The target is a glycosyl transferase family 28 C-terminal domain-containing protein from the Terrabacteria group, possibly just one domain of it. The site spans its C-terminal helix, two neighbouring helices and the loops around them.

Target sequence: MILVLLGTQNNSFHRLLEEVEKNIKNKTIQEEVIVQAGYTKFESKNMKIIDLMSKEELAEYQDKASLIITHGGVGSIISSIEKGKKVIAVPRKHEYGEHVNNHQIQIIKDFTDKGYIIGIENVEDLHDAIIKSKTFEPIKYQPNNSKMLKIIENFIENI

Starting minibinder, 64 residues in three helices: MKEKIKKFLDLIQEFFENGDPEVLEIPRRALEKYLKKKNISKKKRKRLEFVDKEFEKRFGDIID

Predicted starting complex, target first:
Amino acid sequence: MILVLLGTQNNSFHRLLEEVEKNIKNKTIQEEVIVQAGYTKFESKNMKIIDLMSKEELAEYQDKASLIITHGGVGSIISSIEKGKKVIAVPRKHEYGEHVNNHQIQIIKDFTDKGYIIGIENVEDLHDAIIKSKTFEPIKYQPNNSKMLKIIENFIENI
Amino acid sequence: MKEKIKKFLDLIQEFFENGDPEVLEIPRRALEKYLKKKNISKKKRKRLEFVDKEFEKRFGDIID
């Protein structure tokens, strides 16, 4: 199954779901599609739209997914790639009212340049990204921030 | 106490702005881990819940 992640913040990302719908209708996507829609209102008989998921439900869907299509949220990307999942990331853009800024473009570029994900800037490129994902071999994500972790744990222990 | 929390969040903000966006996931997971511990005092839990709430206010849209 394909999992689509839009996060839980109070922002809509209609453009991404419209593009996913097009790829179902043109049969580029032939698998079941499950959507973490958050605040995005979208009606479709071709996708299972779930407004909010528990952390446990999200992890279960991520484990089952053959492909994850996500917005440029850092948590959504990391939780997917550390499970070894193939990820396509698409940025929310300020000009469409999808985010307070354009930080997701740079976030996606960083993960893409490191070889962890397939980042696209424009929703119209989703078709080609789905095809590319079938042969994409992501670099294994290995976080190494032991000094930062010690600083954070020390703060938490001493507060 | 609020000053120490603000300084901590400002430090995290600085790392994010000058470095790798994945750095935000580390404190989120550490806070979550500590909040799940059964052996923390009610006072410590309330302090950590406040830190978690302030962390989410500042970074939640970026991490999402």

All structures and binding changes here are computational predictions, not measurements. Each mutant is built on the current lead and compared with it, beginning with the starting design.

K4L+A30Y is expected to leave binding about where it is. Y30, in binder helix 2, rests against target L149, I152, E153 and I156, which the alanine only grazed. Position 4, in helix 1, stays at the fringe of target F155. The extra contact brings no net gain, and neither mutation is kept.

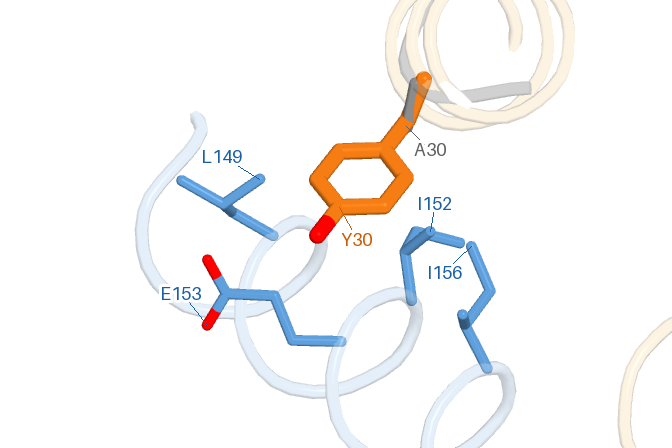
A30Y beside target L149, I152, E153 and I156, with the old side chain gray, the new one orange and target residues blue. Only one of the repeated predictions is pictured each time, with dashes for its possible hydrogen bonds; the text follows the consensus of the predictions, so the two can differ.

F8M+F15Y, both in helix 1, is expected to help. Binder F8 lay against target I152 and F155, and methionine reaches I151 as well, perhaps because a flexible chain follows this hydrophobic surface better than a rigid ring. Y15 keeps the phenylalanine's contact with target M148. This comparison cannot divide the credit, and both mutations go into the current lead.

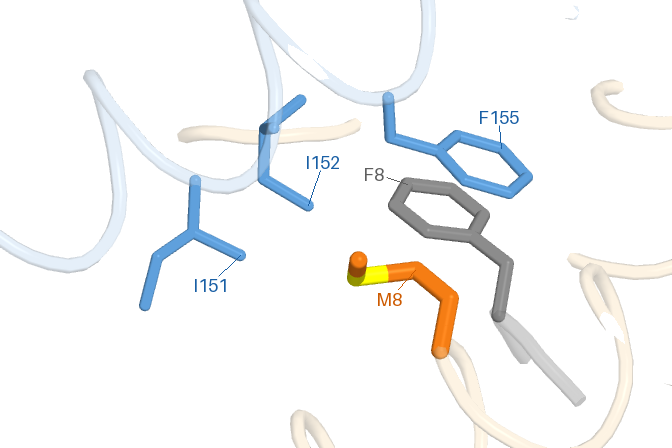
F8M with target I151, I152 and F155.

With L11M+D61N, the expectation is weaker binding. Binder residue 11 shifts from target I151 to M148. Near the end of helix 3, N61 keeps a backbone hydrogen bond to target Q9 and adds one to H99. These contacts don't explain the loss, and the pair is dropped.

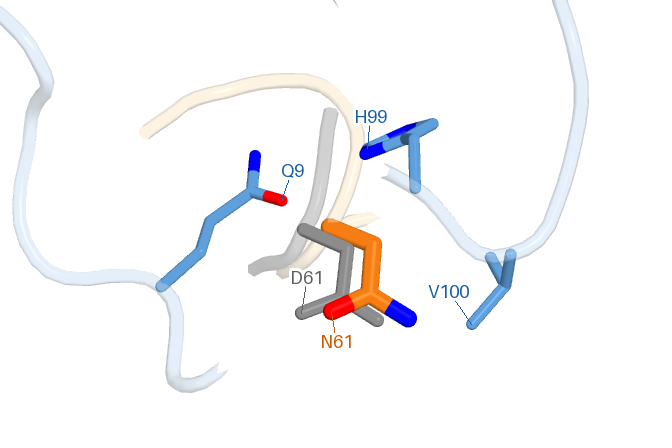
D61N with target Q9, H99 and V100.

E25V is expected to help and joins the current lead. This helix 2 position touches target I78 before and after. The likely benefit is chemical: a small hydrophobic side chain suits an isoleucine neighbour, whereas a glutamate pays to have its charge shielded from water. Binder I26 also regains contact with target I152.

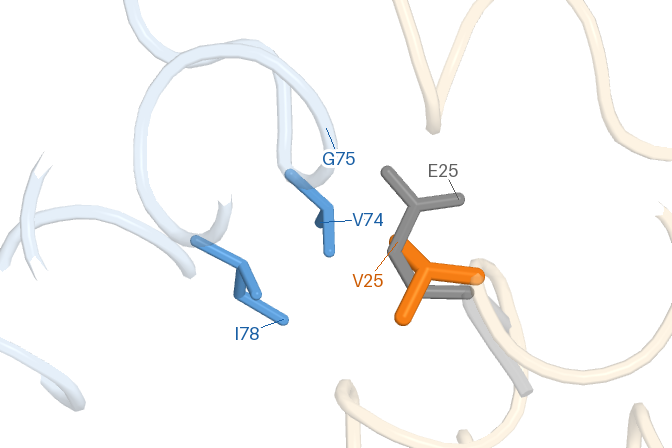
E25V with target V74, G75 and I78.

M1L+Y34G should hurt a great deal. The binder's first residue touches target I159 either way, but Y34 covered target I156 and E157, and glycine makes no lasting contact. Glycine also tends to destabilize helices, so Y34G is the likelier culprit, though it is not tested alone.

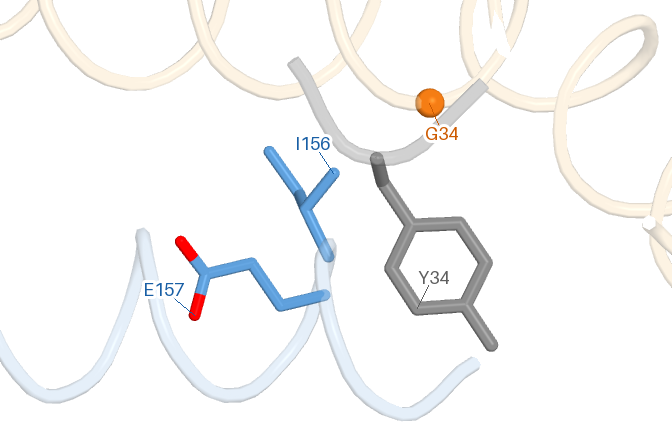
Y34G with target I156 and E157.

M8F, which restores the original ring, is expected to hurt. Binder M8 touches target I151 and F155, while phenylalanine sits on I152 and F155, and binder L11 loses target M148. Since Y15 stays in place, this suggests that the methionine is useful in its own right.

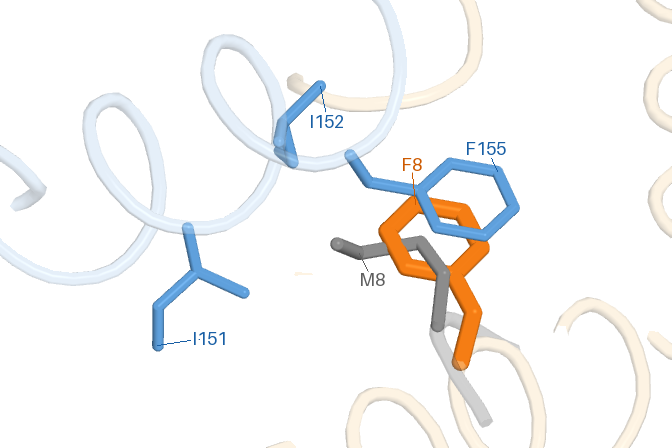
M8F with target I151, I152 and F155.

For V51L, the predicted damage is large. In binder helix 3, valine rests on target F155, whereas leucine meets I159 instead. Binder M8 loses target I151, and binder I26 loses M148 and I152. A plausible reading is that the longer side chain shifts how the binder sits along the target helix.

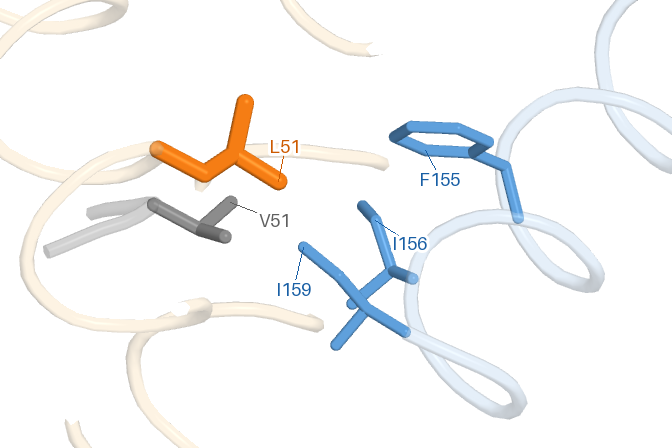
V51L with target F155, I156 and I159.

K4D+K44H is expected to hurt badly. Binder K44, in helix 3, hydrogen bonds to the backbone of target I156, E157 and I159, and histidine keeps only the bond to I159. Lysine's long reach and positive charge probably suit the exposed carbonyls at a helix end. D4 still only brushes target F155, but its charge reversal could contribute too.

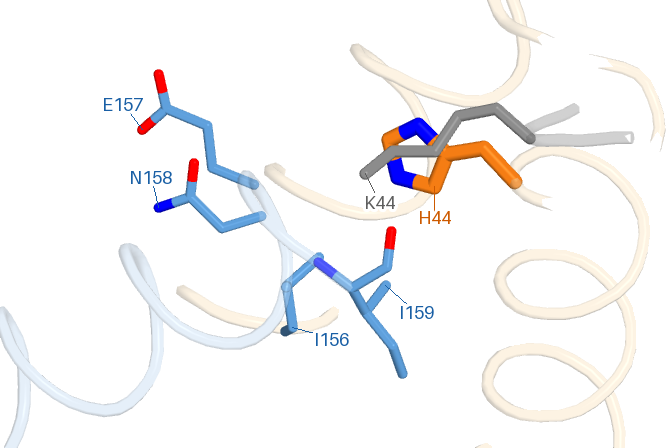
K44H with target I156, E157, N158 and I159.

A steep drop in binding is predicted for K44G+G60D. Glycine at binder position 44 gives up the lysine's hold on the target's C-terminus altogether. D60 has no stable contact, where G60 just grazed target Q9. The result fits an important role for K44, although the second mutation prevents a clean assignment.

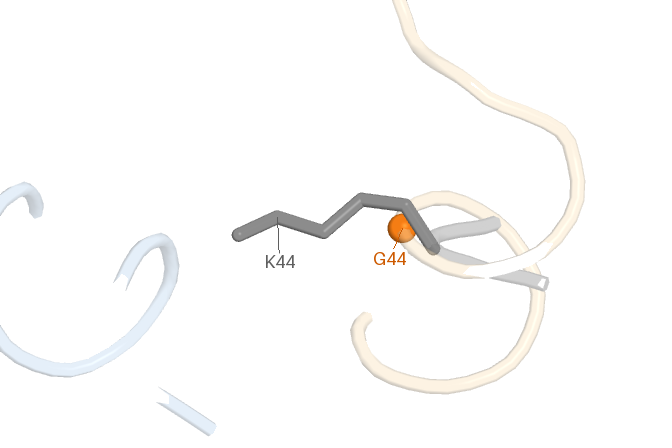
K44G, with the old binder laid onto the new pose and no target residue close enough to draw.

I26R+L48K is expected to hurt. Binder I26 sits among target N145, M148, L149 and I152. Arginine keeps L149, hydrogen bonds to N144 and N145 and forms a salt bridge with E153, but leaves M148 and I152. In binder helix 3, K48 trades leucine's packing on target I156 for hydrogen bonds to the backbone of I156 and I159. The new polar bonds apparently don't repay the lost hydrophobic cover.

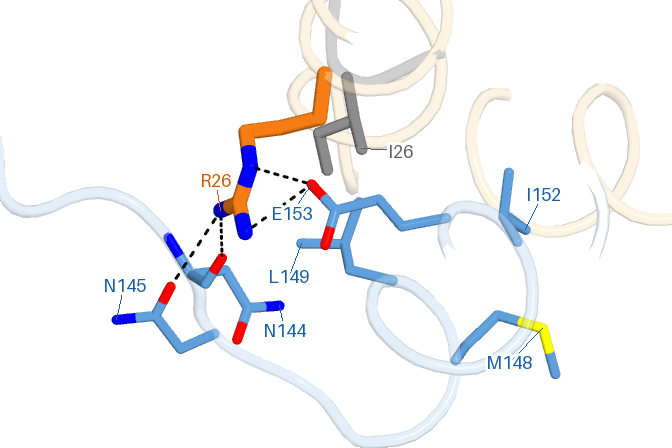
I26R with target N144, N145, M148, L149, I152 and E153.

I26L should make little difference. Leucine meets the same target residues as isoleucine, N145, M148, L149 and I152, so this spot seems to accept either shape of a medium-sized hydrophobic side chain. The current lead keeps I26.

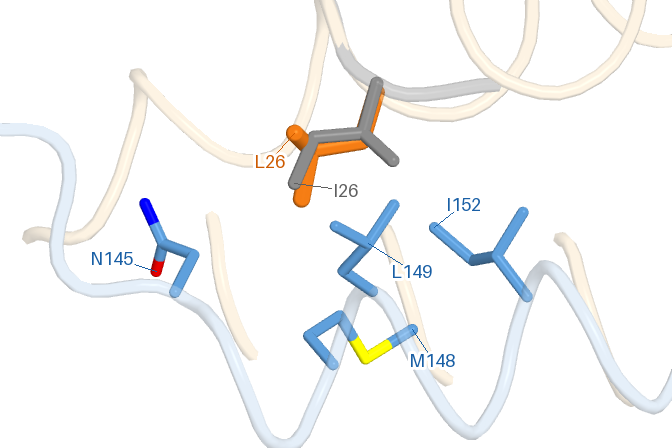
I26L with target N145, M148, L149 and I152.

I62Y is expected to help. Binder I62, at the end of helix 3, contributed a backbone hydrogen bond to target V74. Tyrosine preserves it, lies against target H99, H103 and I107, and hydrogen bonds to N101. An aromatic ring with a polar tip seems well matched to this partly polar patch, and the mutation is carried forward.

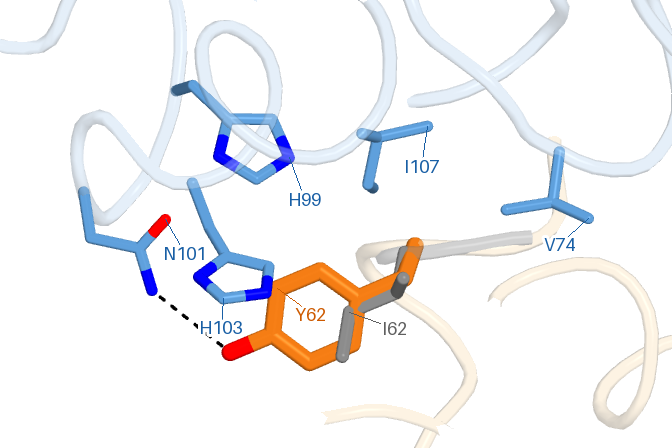
I62Y with target V74, H99, N101, H103 and I107.

L11M+Y62I comes with a large expected loss. Isoleucine at binder position 62 retains the backbone bond to target V74 but gives up all the tyrosine's side-chain contacts. Binder M11 holds target M148 and loses I151, and the binder's G19 and D20 let go of target K114. Undoing I62Y probably explains part of the drop, and L11M may add to it.

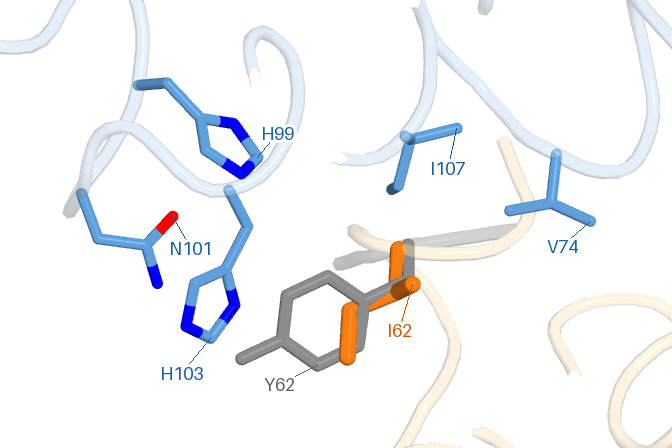
Y62I with target V74, H99, N101, H103 and I107.

M8F, now on the lead that carries Y62, is expected to hurt severely. The ring touches target I152 and F155 but misses I151, which methionine reaches. Contacts from binder helix 2 also disappear, including L24 with target V74 and I26 with target M148, so the ring may disturb the fit beyond its own position.

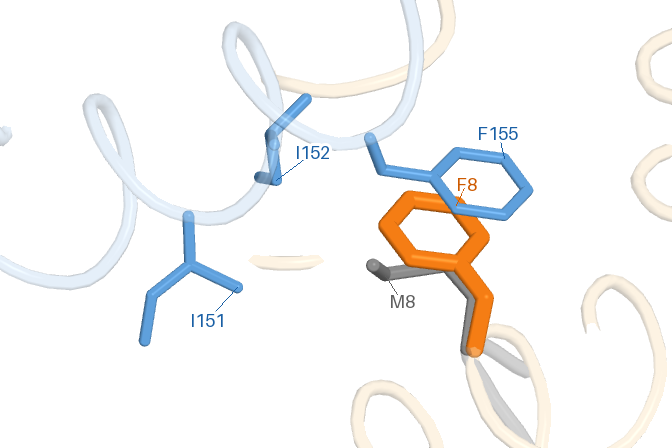
M8F with target I151, I152 and F155.

V23I should weaken binding sharply. In binder helix 2, valine touches target M148, and isoleucine extends to L149 and I152. Meanwhile, binder M8 and L11 both lose target I151, and binder L24 loses V74. The added methyl group probably crowds a snug spot, gaining contact locally at its neighbours' expense.

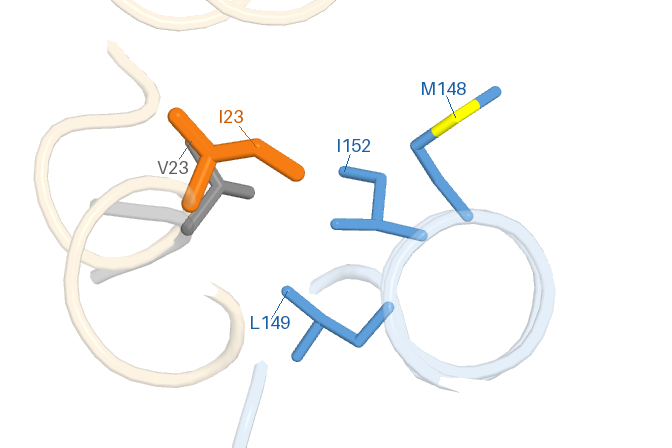
V23I with target M148, L149 and I152.

E22S is expected to hurt. Binder E22, early in helix 2, lies against target I78 and Y141 and hydrogen bonds to the tyrosine. Serine bonds to target N145 instead, and the nearby salt bridge from binder D20 to target K114 disappears. Serine is presumably too short to do the glutamate's job.

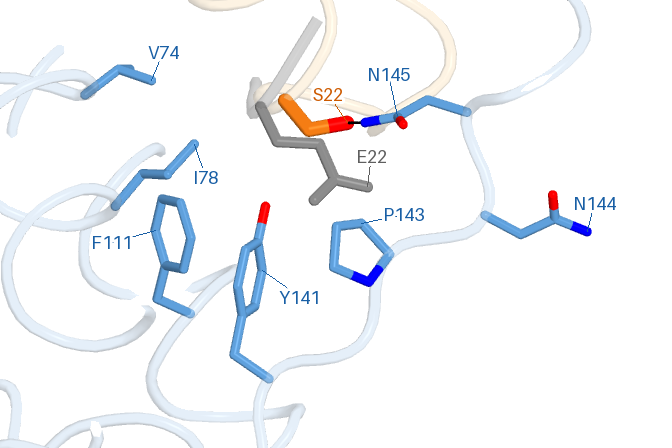
E22S with target I78, Y141 and N145 among the surrounding residues.

For F16V, no real change is expected. The ring in binder helix 1 touched target H103 and I107, while valine only skims D110. Binder Y62 also loses target H99 and N101, and binder I12 picks up M148. The contacts don't show why these losses cost so little. F16 stays in the current lead.

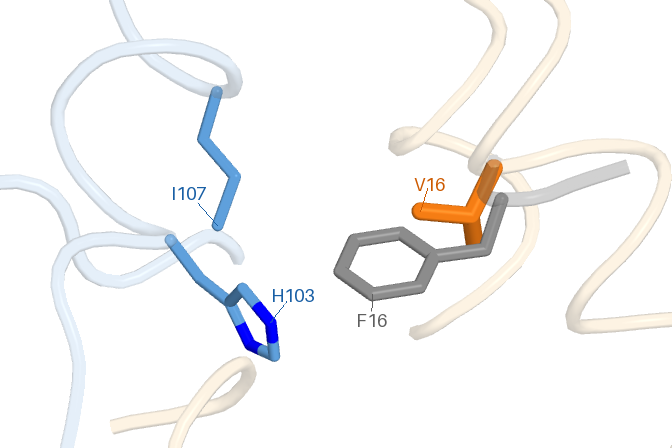
F16V with target H103 and I107.

L11W+I26L comes out about even in predicted binding. Binder W11 keeps the leucine's contacts with target M148 and I151 and adds I152, though binder M8 loses I151. Binder L26 holds target N145, L149 and I152 but leaves M148. The hydrophobic contact looks redistributed more than improved, and neither mutation is kept.

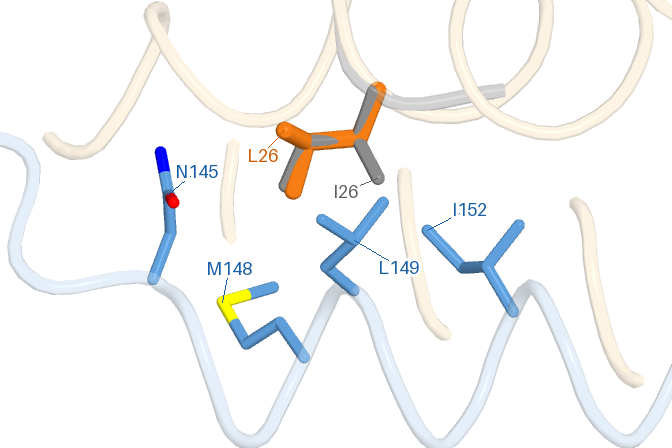
I26L with target N145, M148, L149 and I152.

The best design overall is F8M+F15Y+E25V+I62Y. It is expected to bind far better than the starting design, and its interface is predicted with confidence.

Its sequence: MKEKIKKMLDLIQEYFENGDPEVLVIPRRALEKYLKKKNISKKKRKRLEFVDKEFEKRFGDYID

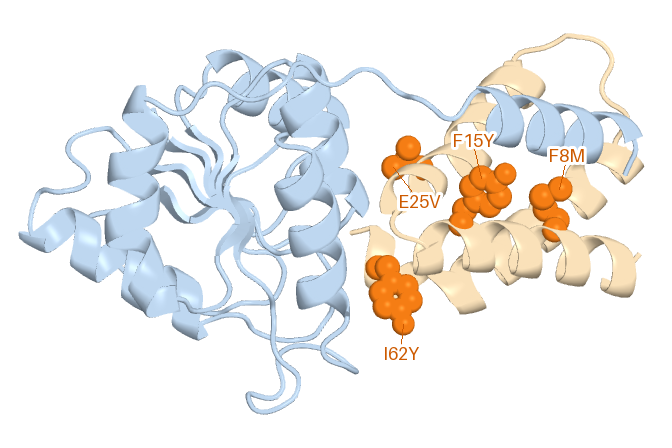
The final complex, with the target pale blue, the binder pale orange and the side chains that differ from the start as orange spheres.

Against this target, the predictions favor well-fitted hydrophobic cover along the C-terminal helix, from target M148 to I159. On the binder, that means flexible methionine at 8, small valines at 23 and 51, and isoleucine or leucine at 26. Y34 and L48 over target I156 look worth keeping, as does K44 at the target's terminal backbone, though all three were changed only in paired mutations. Y15 is retained, but its own contribution is unknown.

Across the rest of the site, they favor valine at binder position 25 against target V74 and I78, glutamate at 22 reaching target Y141, and tyrosine at 62 beside target H99, N101, H103 and I107. Binder residues 61 to 64 also hydrogen bond through their backbone to the target's loops and the start of the V74 helix. Binder positions 16 and 30 appear more forgiving.

The things to avoid are phenylalanine at binder position 8, extra bulk at 23 or 51, a short serine at 22, and probably charges facing the hydrophobic patches. In these predictions, a new contact is no guarantee of better binding, especially when neighbouring residues lose theirs.